A protein surface that mixes greasy side chains with histidines and charged groups poses a chemical problem: a binder must cover the nonpolar parts without leaving buried polar groups short of partners. Here that surface belongs to a DUF1569 domain-containing protein from Litoribacter, and the binder is a 75-residue miniprotein with two helices.

Target sequence: MDKQLFQKLKLLQADQKPSFGIMTPQHMVEHLILTLKLSQGKIQVPTIKPTPEALAIKHNIIVEKENIPRGIQAPGTNGTLLPLRYNSLEEAKAELLKAWQQFELYYFQHTDATNVHPFFGELNYSEWKSFHSKHFQHHFSQFDIDFKH

Starting binder: QITYAELIEKINKKQYKNIMKMIKKLRKKIKNLAANGDDGDDDDDDDDGDDSSKVRKKLLSLIEQLEDLVEVYKL

Predicted starting complex, target first:
Amino acid sequence: MDKQLFQKLKLLQADQKPSFGIMTPQHMVEHLILTLKLSQGKIQVPTIKPTPEALAIKHNIIVEKENIPRGIQAPGTNGTLLPLRYNSLEEAKAELLKAWQQFELYYFQHTDATNVHPFFGELNYSEWKSFHSKHFQHHFSQFDIDFKH
Amino acid sequence: QITYAELIEKINKKQYKNIMKMIKKLRKKIKNLAANGDDGDDDDDDDDGDDSSKVRKKLLSLIEQLEDLVEVYKL
């Protein structure tokens, strides 16, 4: 993962337009950073009981390894983007690489930990790692970058 | 048949909407603090950290946390 992420980030350019969705390259990178922080409990969501529909989708993505469909807008966002937090795409790329290493370290240190996914409920390390792989693949595909899981 | 996209939208729409309402309320509170205490003409040495300044920092931190939540509700 670390080696692929480093190589694929080199292909991402600041002025690149997405093939679907509205994210700029830096918005996409910052989105992935926050999702990694979520998986470590650095962002806490309310404890939820996933719906049967959410559990079916979790199973399809995490167990069956199905791709996240292209062209889905986030629920209720209406195409809004949050303000960027890093000064440049290159700074955000460095932070994403660091965030991935921190994710692996967190679960090495807390092997049995779970953290809540807002859609799927509590996920363990294996489930989070599988989700992140599909989620990275989905978002890199916005910029025509093939990300293997 | 409901598509994957429609299922995601149904499940997360209420949570996203509530978080955005909270962000809006907090931004209004910060705006009201600025209107009430916006007479500081001190430009480089205002180290006292009055209660209004501390409240503003806490509200901005809370907004940042809520914006994190909004972002993690996206796919």

All structures and binding outcomes here are computed, with no experimental affinity measurements behind them. Each variant is built on and compared with the best design so far, called the reference. Replacements are always in the binder.

## Position 9

Q: Is Glu9Gln likely to hurt the interaction with the target?

A: No, predicted binding stays about the same. Glu9, in the first helix, rests against target Pro75, while Gln9 has no lasting contact, so neither that contact nor the charge seems essential. The starting design remains the reference.

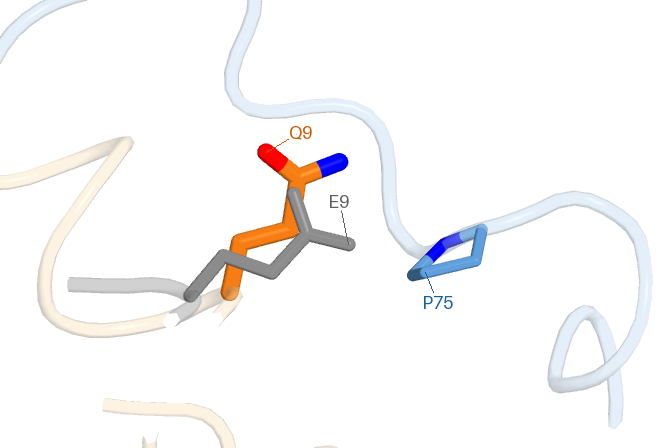
Glu9Gln beside target Pro75, with the old side chain gray, the new one orange and target residues blue. In every panel, a dashed line is a polar contact in that particular model; only those that persist from model to model count as bonds in the text.

## Position 19

Q: Is Ile19Phe a predicted improvement or a regression?

A: An improvement, and it becomes the reference. Neither side chain at this first-helix position touches the target consistently. Binder Val70 gains target Leu82 and binder Leu69 loses target Val45, but these changes do not clearly explain the gain.

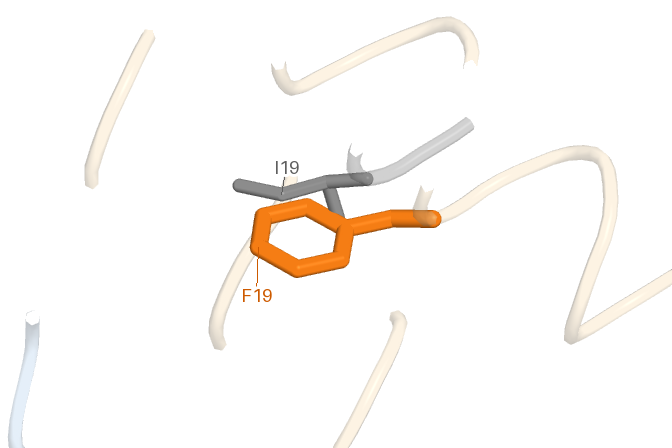
Ile19Phe, with no target residue near enough to draw.

## Positions 67 and 71

Q: Should Glu67Gln with Glu71Lys make the binder stickier?

A: No, it is predicted to be far less sticky. In the reference's second helix, Glu67 forms a salt bridge with target Arg85, while Glu71 hydrogen-bonds to target His31 and lies against target Leu34 and Leu82. With one negative charge removed and the other reversed, no reliable bound arrangement emerges. Either replacement could be responsible.

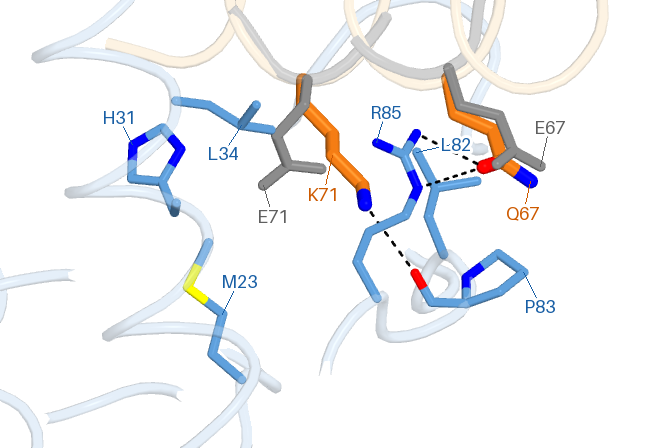
Glu67Gln and Glu71Lys with target His31, Leu34, Leu82 and Arg85.

## Position 71

Q: Does Glu71Met retain less predicted affinity than the reference?

A: Yes, far less, and again the binder cannot be placed reliably. Losing Glu71 is therefore enough on its own. Methionine could suit the nearby target leucines, but it probably cannot replace the carboxylate as a partner for target His31.

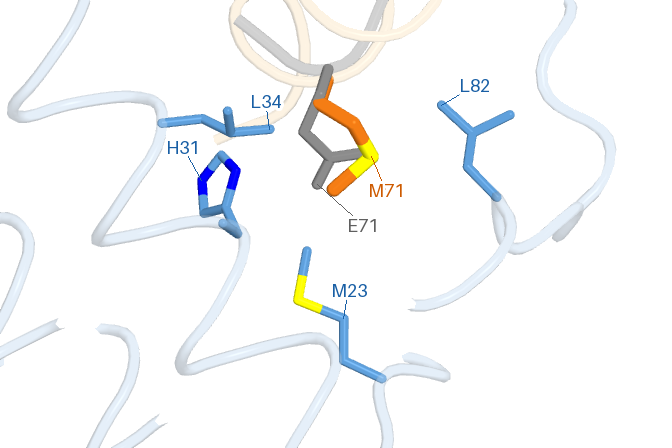
Glu71Met with target Met23, His31, Leu34 and Leu82.

## Positions 14 and 73

Q: Is Lys14Arg with Tyr73Ile likely to weaken binding?

A: No, the pair is predicted to help, and both enter the reference. Arg14 only grazes target Thr51, where Lys14 had no regular contact. Tyr73 lay against target Val45 and Pro118; Ile73 meets target Pro118 and Phe119, plausibly a good nonpolar fit. The binder also shifts, bringing its Ala5 and Ile8 onto target Pro69, so neither replacement can take sole credit.

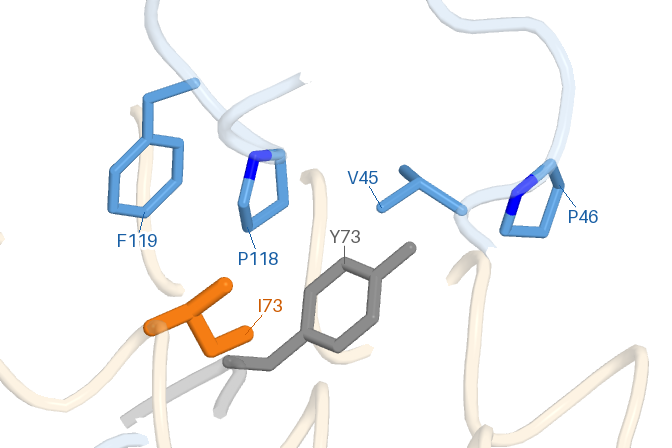
Tyr73Ile with target Val45, Pro46, Pro118 and Phe119.

## Position 8

Q: Does Ile8Arg come out as a gain or a loss in predicted binding?

A: A large loss. Ile8 sits against target Ile57, Pro69 and Ile72, whereas Arg8 touches only target Phe119, and the binder moves. A long, charged side chain probably cannot settle into that nonpolar patch.

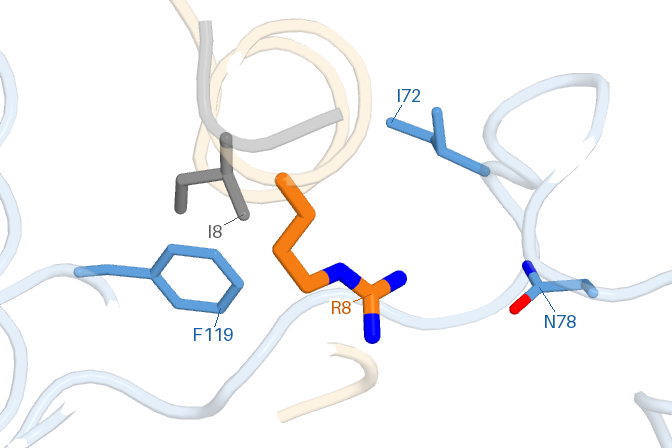
Ile8Arg, with the old binder laid onto the new pose, near target Ile72, Asn78 and Phe119.

## Position 18

Q: Is Asn18Phe expected to make the binder stickier?

A: No, about equally sticky, so the reference stands. Unlike Asn18, Phe18 reaches target Pro46, but binder Gln65 loses its packing against target Gln44. An added hydrophobic contact need not bring a net gain.

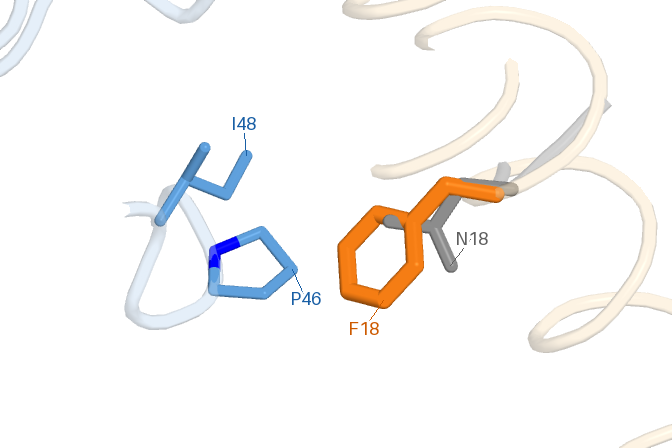
Asn18Phe with target Pro46 and Ile48.

## Positions 16 and 65

Q: Does Tyr16Met with Gln65Val leave less predicted affinity?

A: Yes, less. Tyr16 covers target Pro75 and Gly76, while Met16 merely brushes that loop. Gln65, in the second helix, hydrogen-bonds to the backbone of target Gln44, which valine's side chain cannot do. Either loss could account for the decline.

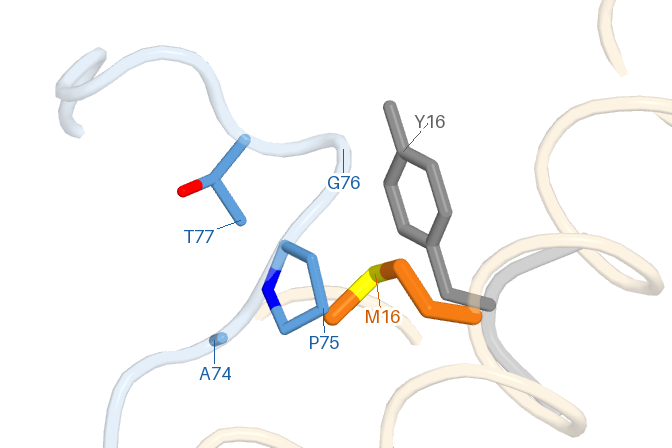
Tyr16Met with target Ala74, Pro75, Gly76 and Thr77.

## Positions 4 and 12

Q: Would Tyr4Met with Asn12Gln be expected to hurt the interaction?

A: No, it should help, and both are carried into the reference. Met4 keeps tyrosine's contacts with target Asn60 and Pro69 but loses target Ile57. Gln12, like Asn12, touches target Pro75 and Phe119. Elsewhere, binder Ala5 gains target Ile72, and binder Leu75 gains a backbone hydrogen bond to target His135. The overall fit may be better, but the two effects cannot be separated.

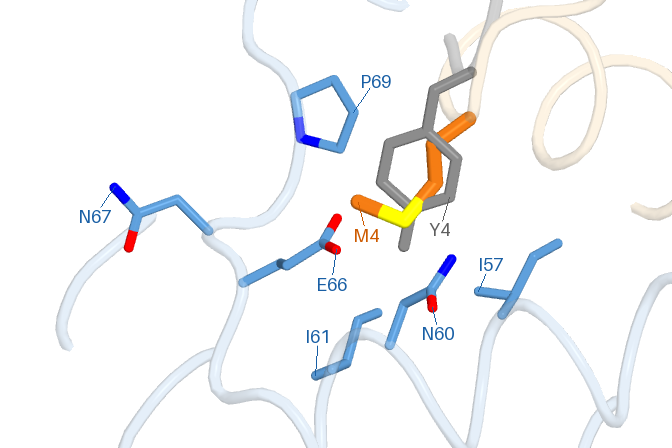
Tyr4Met with target Ile57, Asn60, Ile61 and Pro69.

## Position 16

Q: For predicted binding, is Tyr16Trp a step forward or back?

A: Neither; it performs on par and is not kept. Trp16 holds target Gly76 but loses target Pro75. This loop seems to accept another aromatic ring without rewarding the extra size.

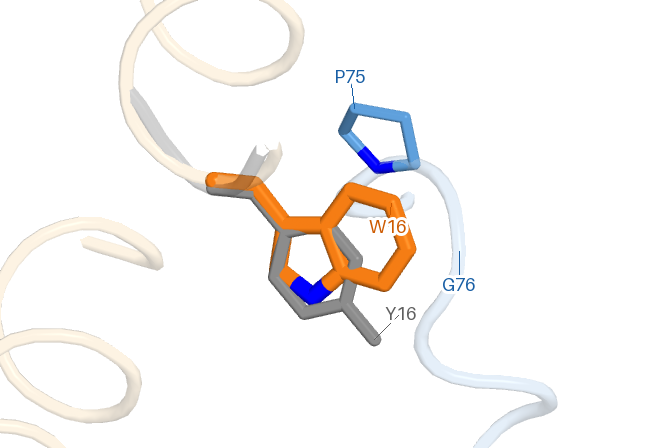
Tyr16Trp with target Pro75 and Gly76.

## Position 12

Q: Does Gln12Ala make for a stickier binder in the prediction?

A: No, it is about level, and Gln12 stays. Alanine still reaches target Pro75 and Phe119, suggesting that the amide is dispensable. The bond from binder Leu75 to target His135 also disappears without evident cost.

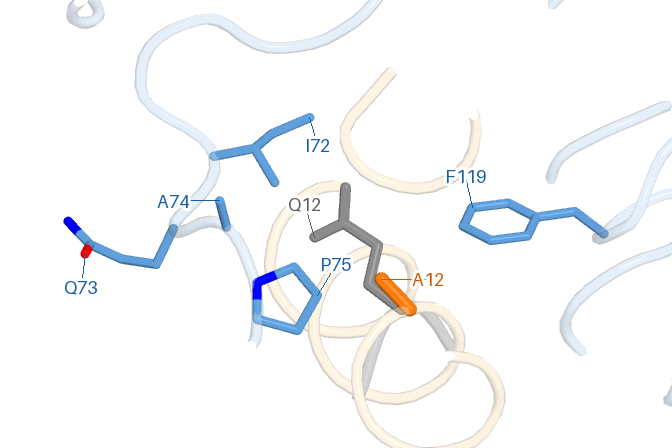
Gln12Ala with target Ile72, Pro75 and Phe119.

## Positions 22 and 34

Q: Is less affinity predicted for Met22Arg with Ala34Leu?

A: No, about the same, and neither is adopted. Arg22 keeps methionine's contact with target Pro46 and hydrogen-bonds to the backbone of target Gln44. Binder Gln65 loses its own bond there, so the changes may cancel. Position 34 stays off the interface.

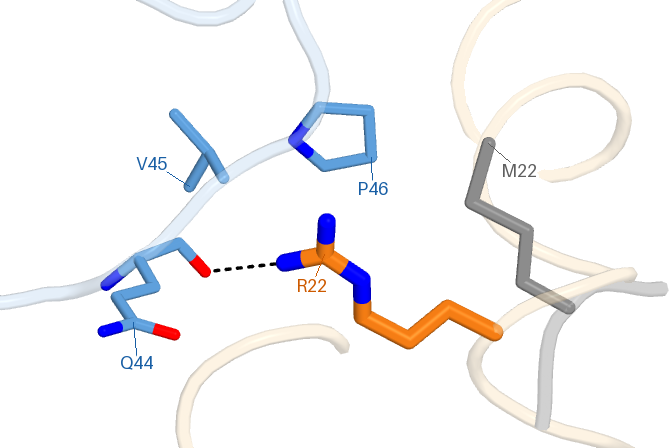
Met22Arg with target Gln44, Val45 and Pro46.

## Positions 15 and 16

Q: Is Gln15Val with Tyr16Trp likely to harm binding?

A: No, it probably stays the same, as does the reference. Val15 gives up glutamine's hydrogen bond to the backbone of target Pro118 but still touches target Phe119. Trp16, like tyrosine, covers target Pro75 and Gly76. Preserved packing appears to be enough.

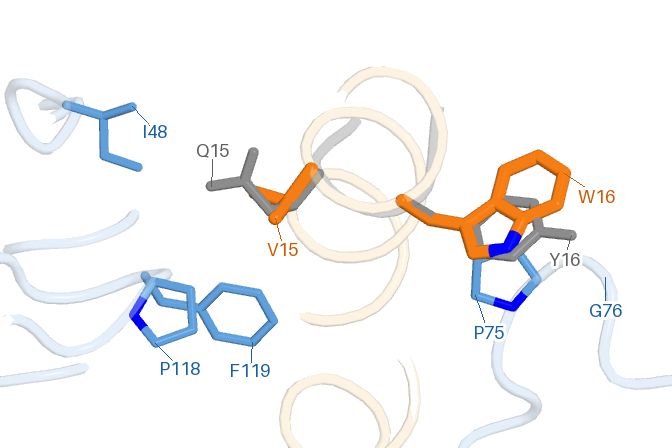
Gln15Val and Tyr16Trp with target Pro75, Gly76, Pro118 and Phe119.

## Positions 15 and 22

Q: Is Gln15Val with Met22Arg a computed improvement or a regression?

A: Neither, so the reference is unchanged. Val15 again keeps target Phe119 without the hydrogen bond, and Arg22 takes over methionine's contact with target Pro46. Arginine's hydrocarbon stem may be all that this contact needs.

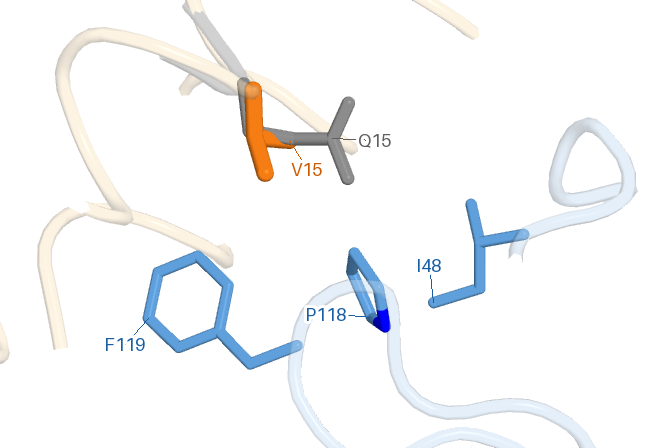
Gln15Val with target Ile48, Pro118 and Phe119.

## Positions 19 and 71

Q: Should Phe19Met with Glu71Leu stick more tightly?

A: No, predicted binding is far weaker. Phe19 by now touches target Pro46 and Pro118, and Met19 keeps only Pro46. Leu71 preserves the contacts with target Leu34 and Leu82 but cannot hydrogen-bond to target His31. Given the Glu71Met result, losing the carboxylate is the likelier cause, though position 19 may contribute.

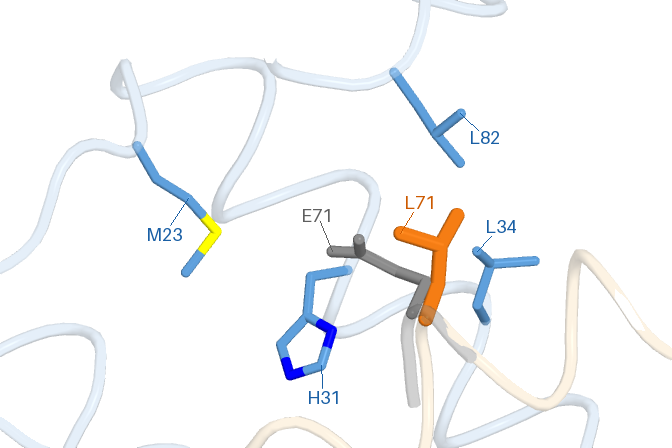
Glu71Leu with target Met23, His31, Leu34 and Leu82.

## Positions 5 and 72

Q: Does Ala5Trp with Val72Ser retain less modelled affinity?

A: Yes, far less. Trp5 adds target Ile57, Ile61 and Ile68 to alanine's Pro69 and Ile72, but binder Met4 and Ile8 lose target Pro69. Ser72 trades valine's contact with target Pro118 for target Leu38. Crowding by tryptophan or a hydroxyl in nonpolar surroundings could each be at fault.

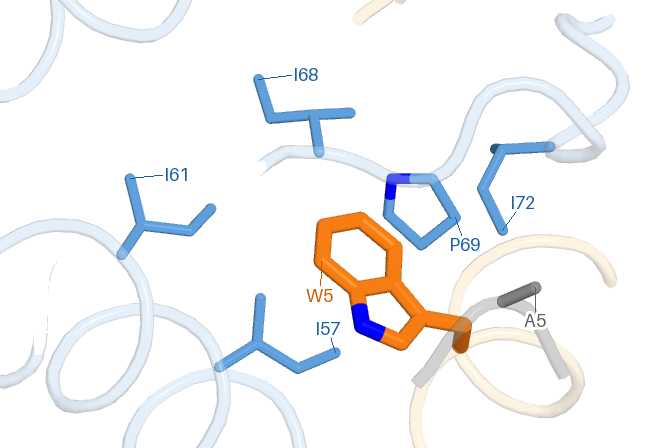
Ala5Trp with target Ile57, Ile61, Ile68, Pro69 and Ile72.

## Positions 65 and 74

Q: Is Gln65His with Lys74Leu likely to hurt the interaction?

A: Yes, it is predicted to weaken it. His65 keeps glutamine's hydrogen bond to the backbone of target Gln44. Leu74 swaps lysine's contact with target Ala74 for target Pro75 and gains a backbone hydrogen bond to target His31. These contacts do not explain the decline, although binder Phe19 does lose target Pro46 and Pro118.

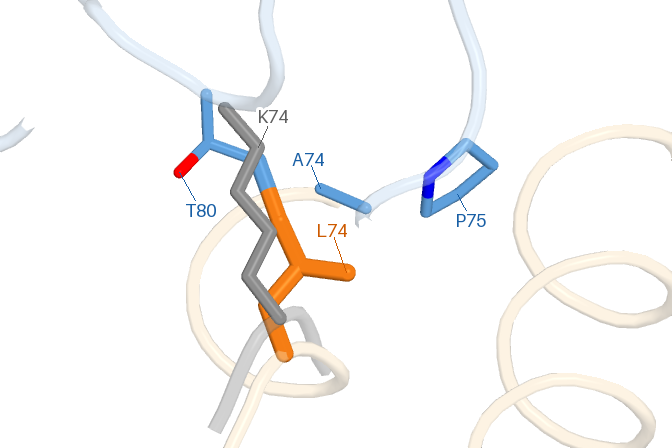
Lys74Leu with target Ala74, Pro75 and Thr80.

## Positions 22 and 75

Q: Is Met22Leu with Leu75Asp better or worse for predicted binding?

A: Far worse. Leu22 loses methionine's contact with target Pro46. Leu75, the binder's terminal residue, lies against target Phe119 and Phe131 and makes backbone hydrogen bonds to target His135 and His139; Asp75 only touches His139. Binder Glu71 also loses its bond to target His31. A charge in this aromatic pocket is a plausible cause, though it is not tested alone.

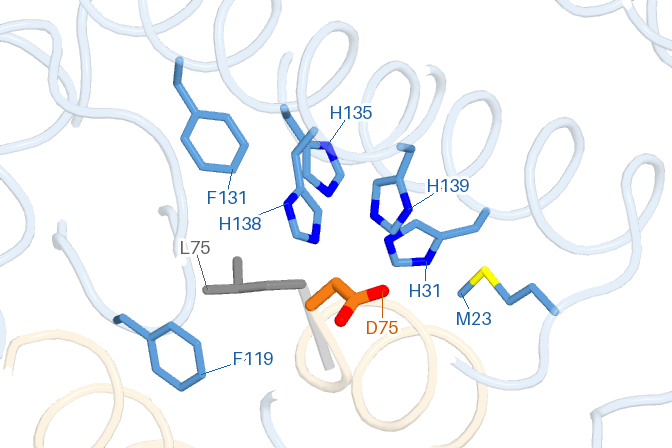
Leu75Asp with target His31, Phe119, Phe131, His135 and His139.

## Positions 7 and 75

Q: Is Leu7Thr with Leu75Phe predicted to be stickier?

A: No, about equally sticky, and neither is kept. Thr7 holds target Ile57 but loses target Glu53. Phe75 lacks leucine's backbone hydrogen bonds, yet keeps target Phe119 and Phe131 and adds target Ile68 and Ile72. Nonpolar filling may matter more here than those bonds.

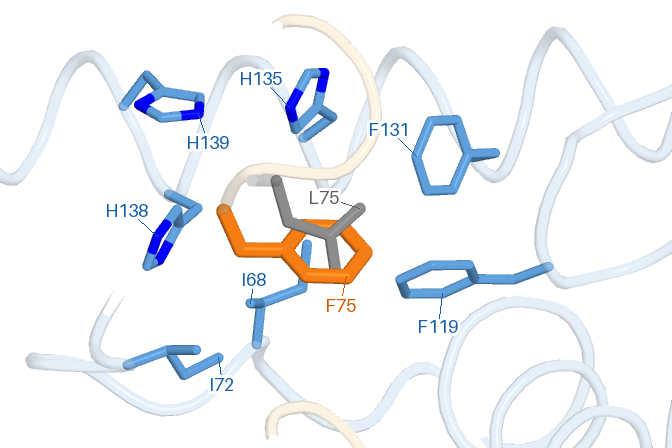
Leu75Phe with target Ile68, Ile72, Phe119 and Phe131.

## What the target wants

The best design carries Tyr4Met, Asn12Gln, Lys14Arg, Ile19Phe and Tyr73Ile. It is predicted to bind far better than the starting design, with a confidently modelled interface.

Final binder: QITMAELIEKIQKRQYKNFMKMIKKLRKKIKNLAANGDDGDDDDDDDDGDDSSKVRKKLLSLIEQLEDLVEVIKL

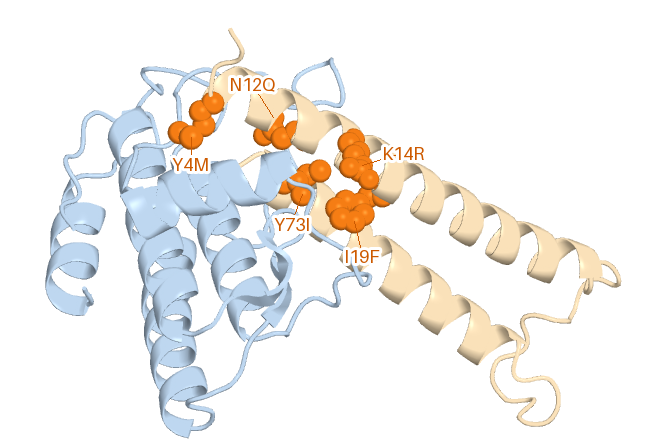
The final complex, with the target pale blue, the binder pale orange and side chains that differ from the start as orange spheres.

The predictions favor a largely nonpolar interface with a few well-placed polar groups. The clearest needs are binder Glu71, paired with target His31, and binder Ile8, against target Ile57, Pro69 and Ile72. Phe19 is preferred to isoleucine and ends up against target Pro46 and Pro118.

Evidence from paired replacements is less certain, but favors Met4 by target Pro69, Ile73 by target Pro118 and Phe119, and leucine or phenylalanine at binder position 75 by target Phe119 and Phe131. It also supports keeping the binder's small Ala5, nonpolar Val72, Gln65, Lys74 and an aromatic ring at 16. Binder positions 9, 12, 15, 18 and 22 appear more forgiving.

The predictions argue against removing the carboxylate at binder position 71, putting charge at 8 or probably 75, and assuming that more contacts mean stronger binding.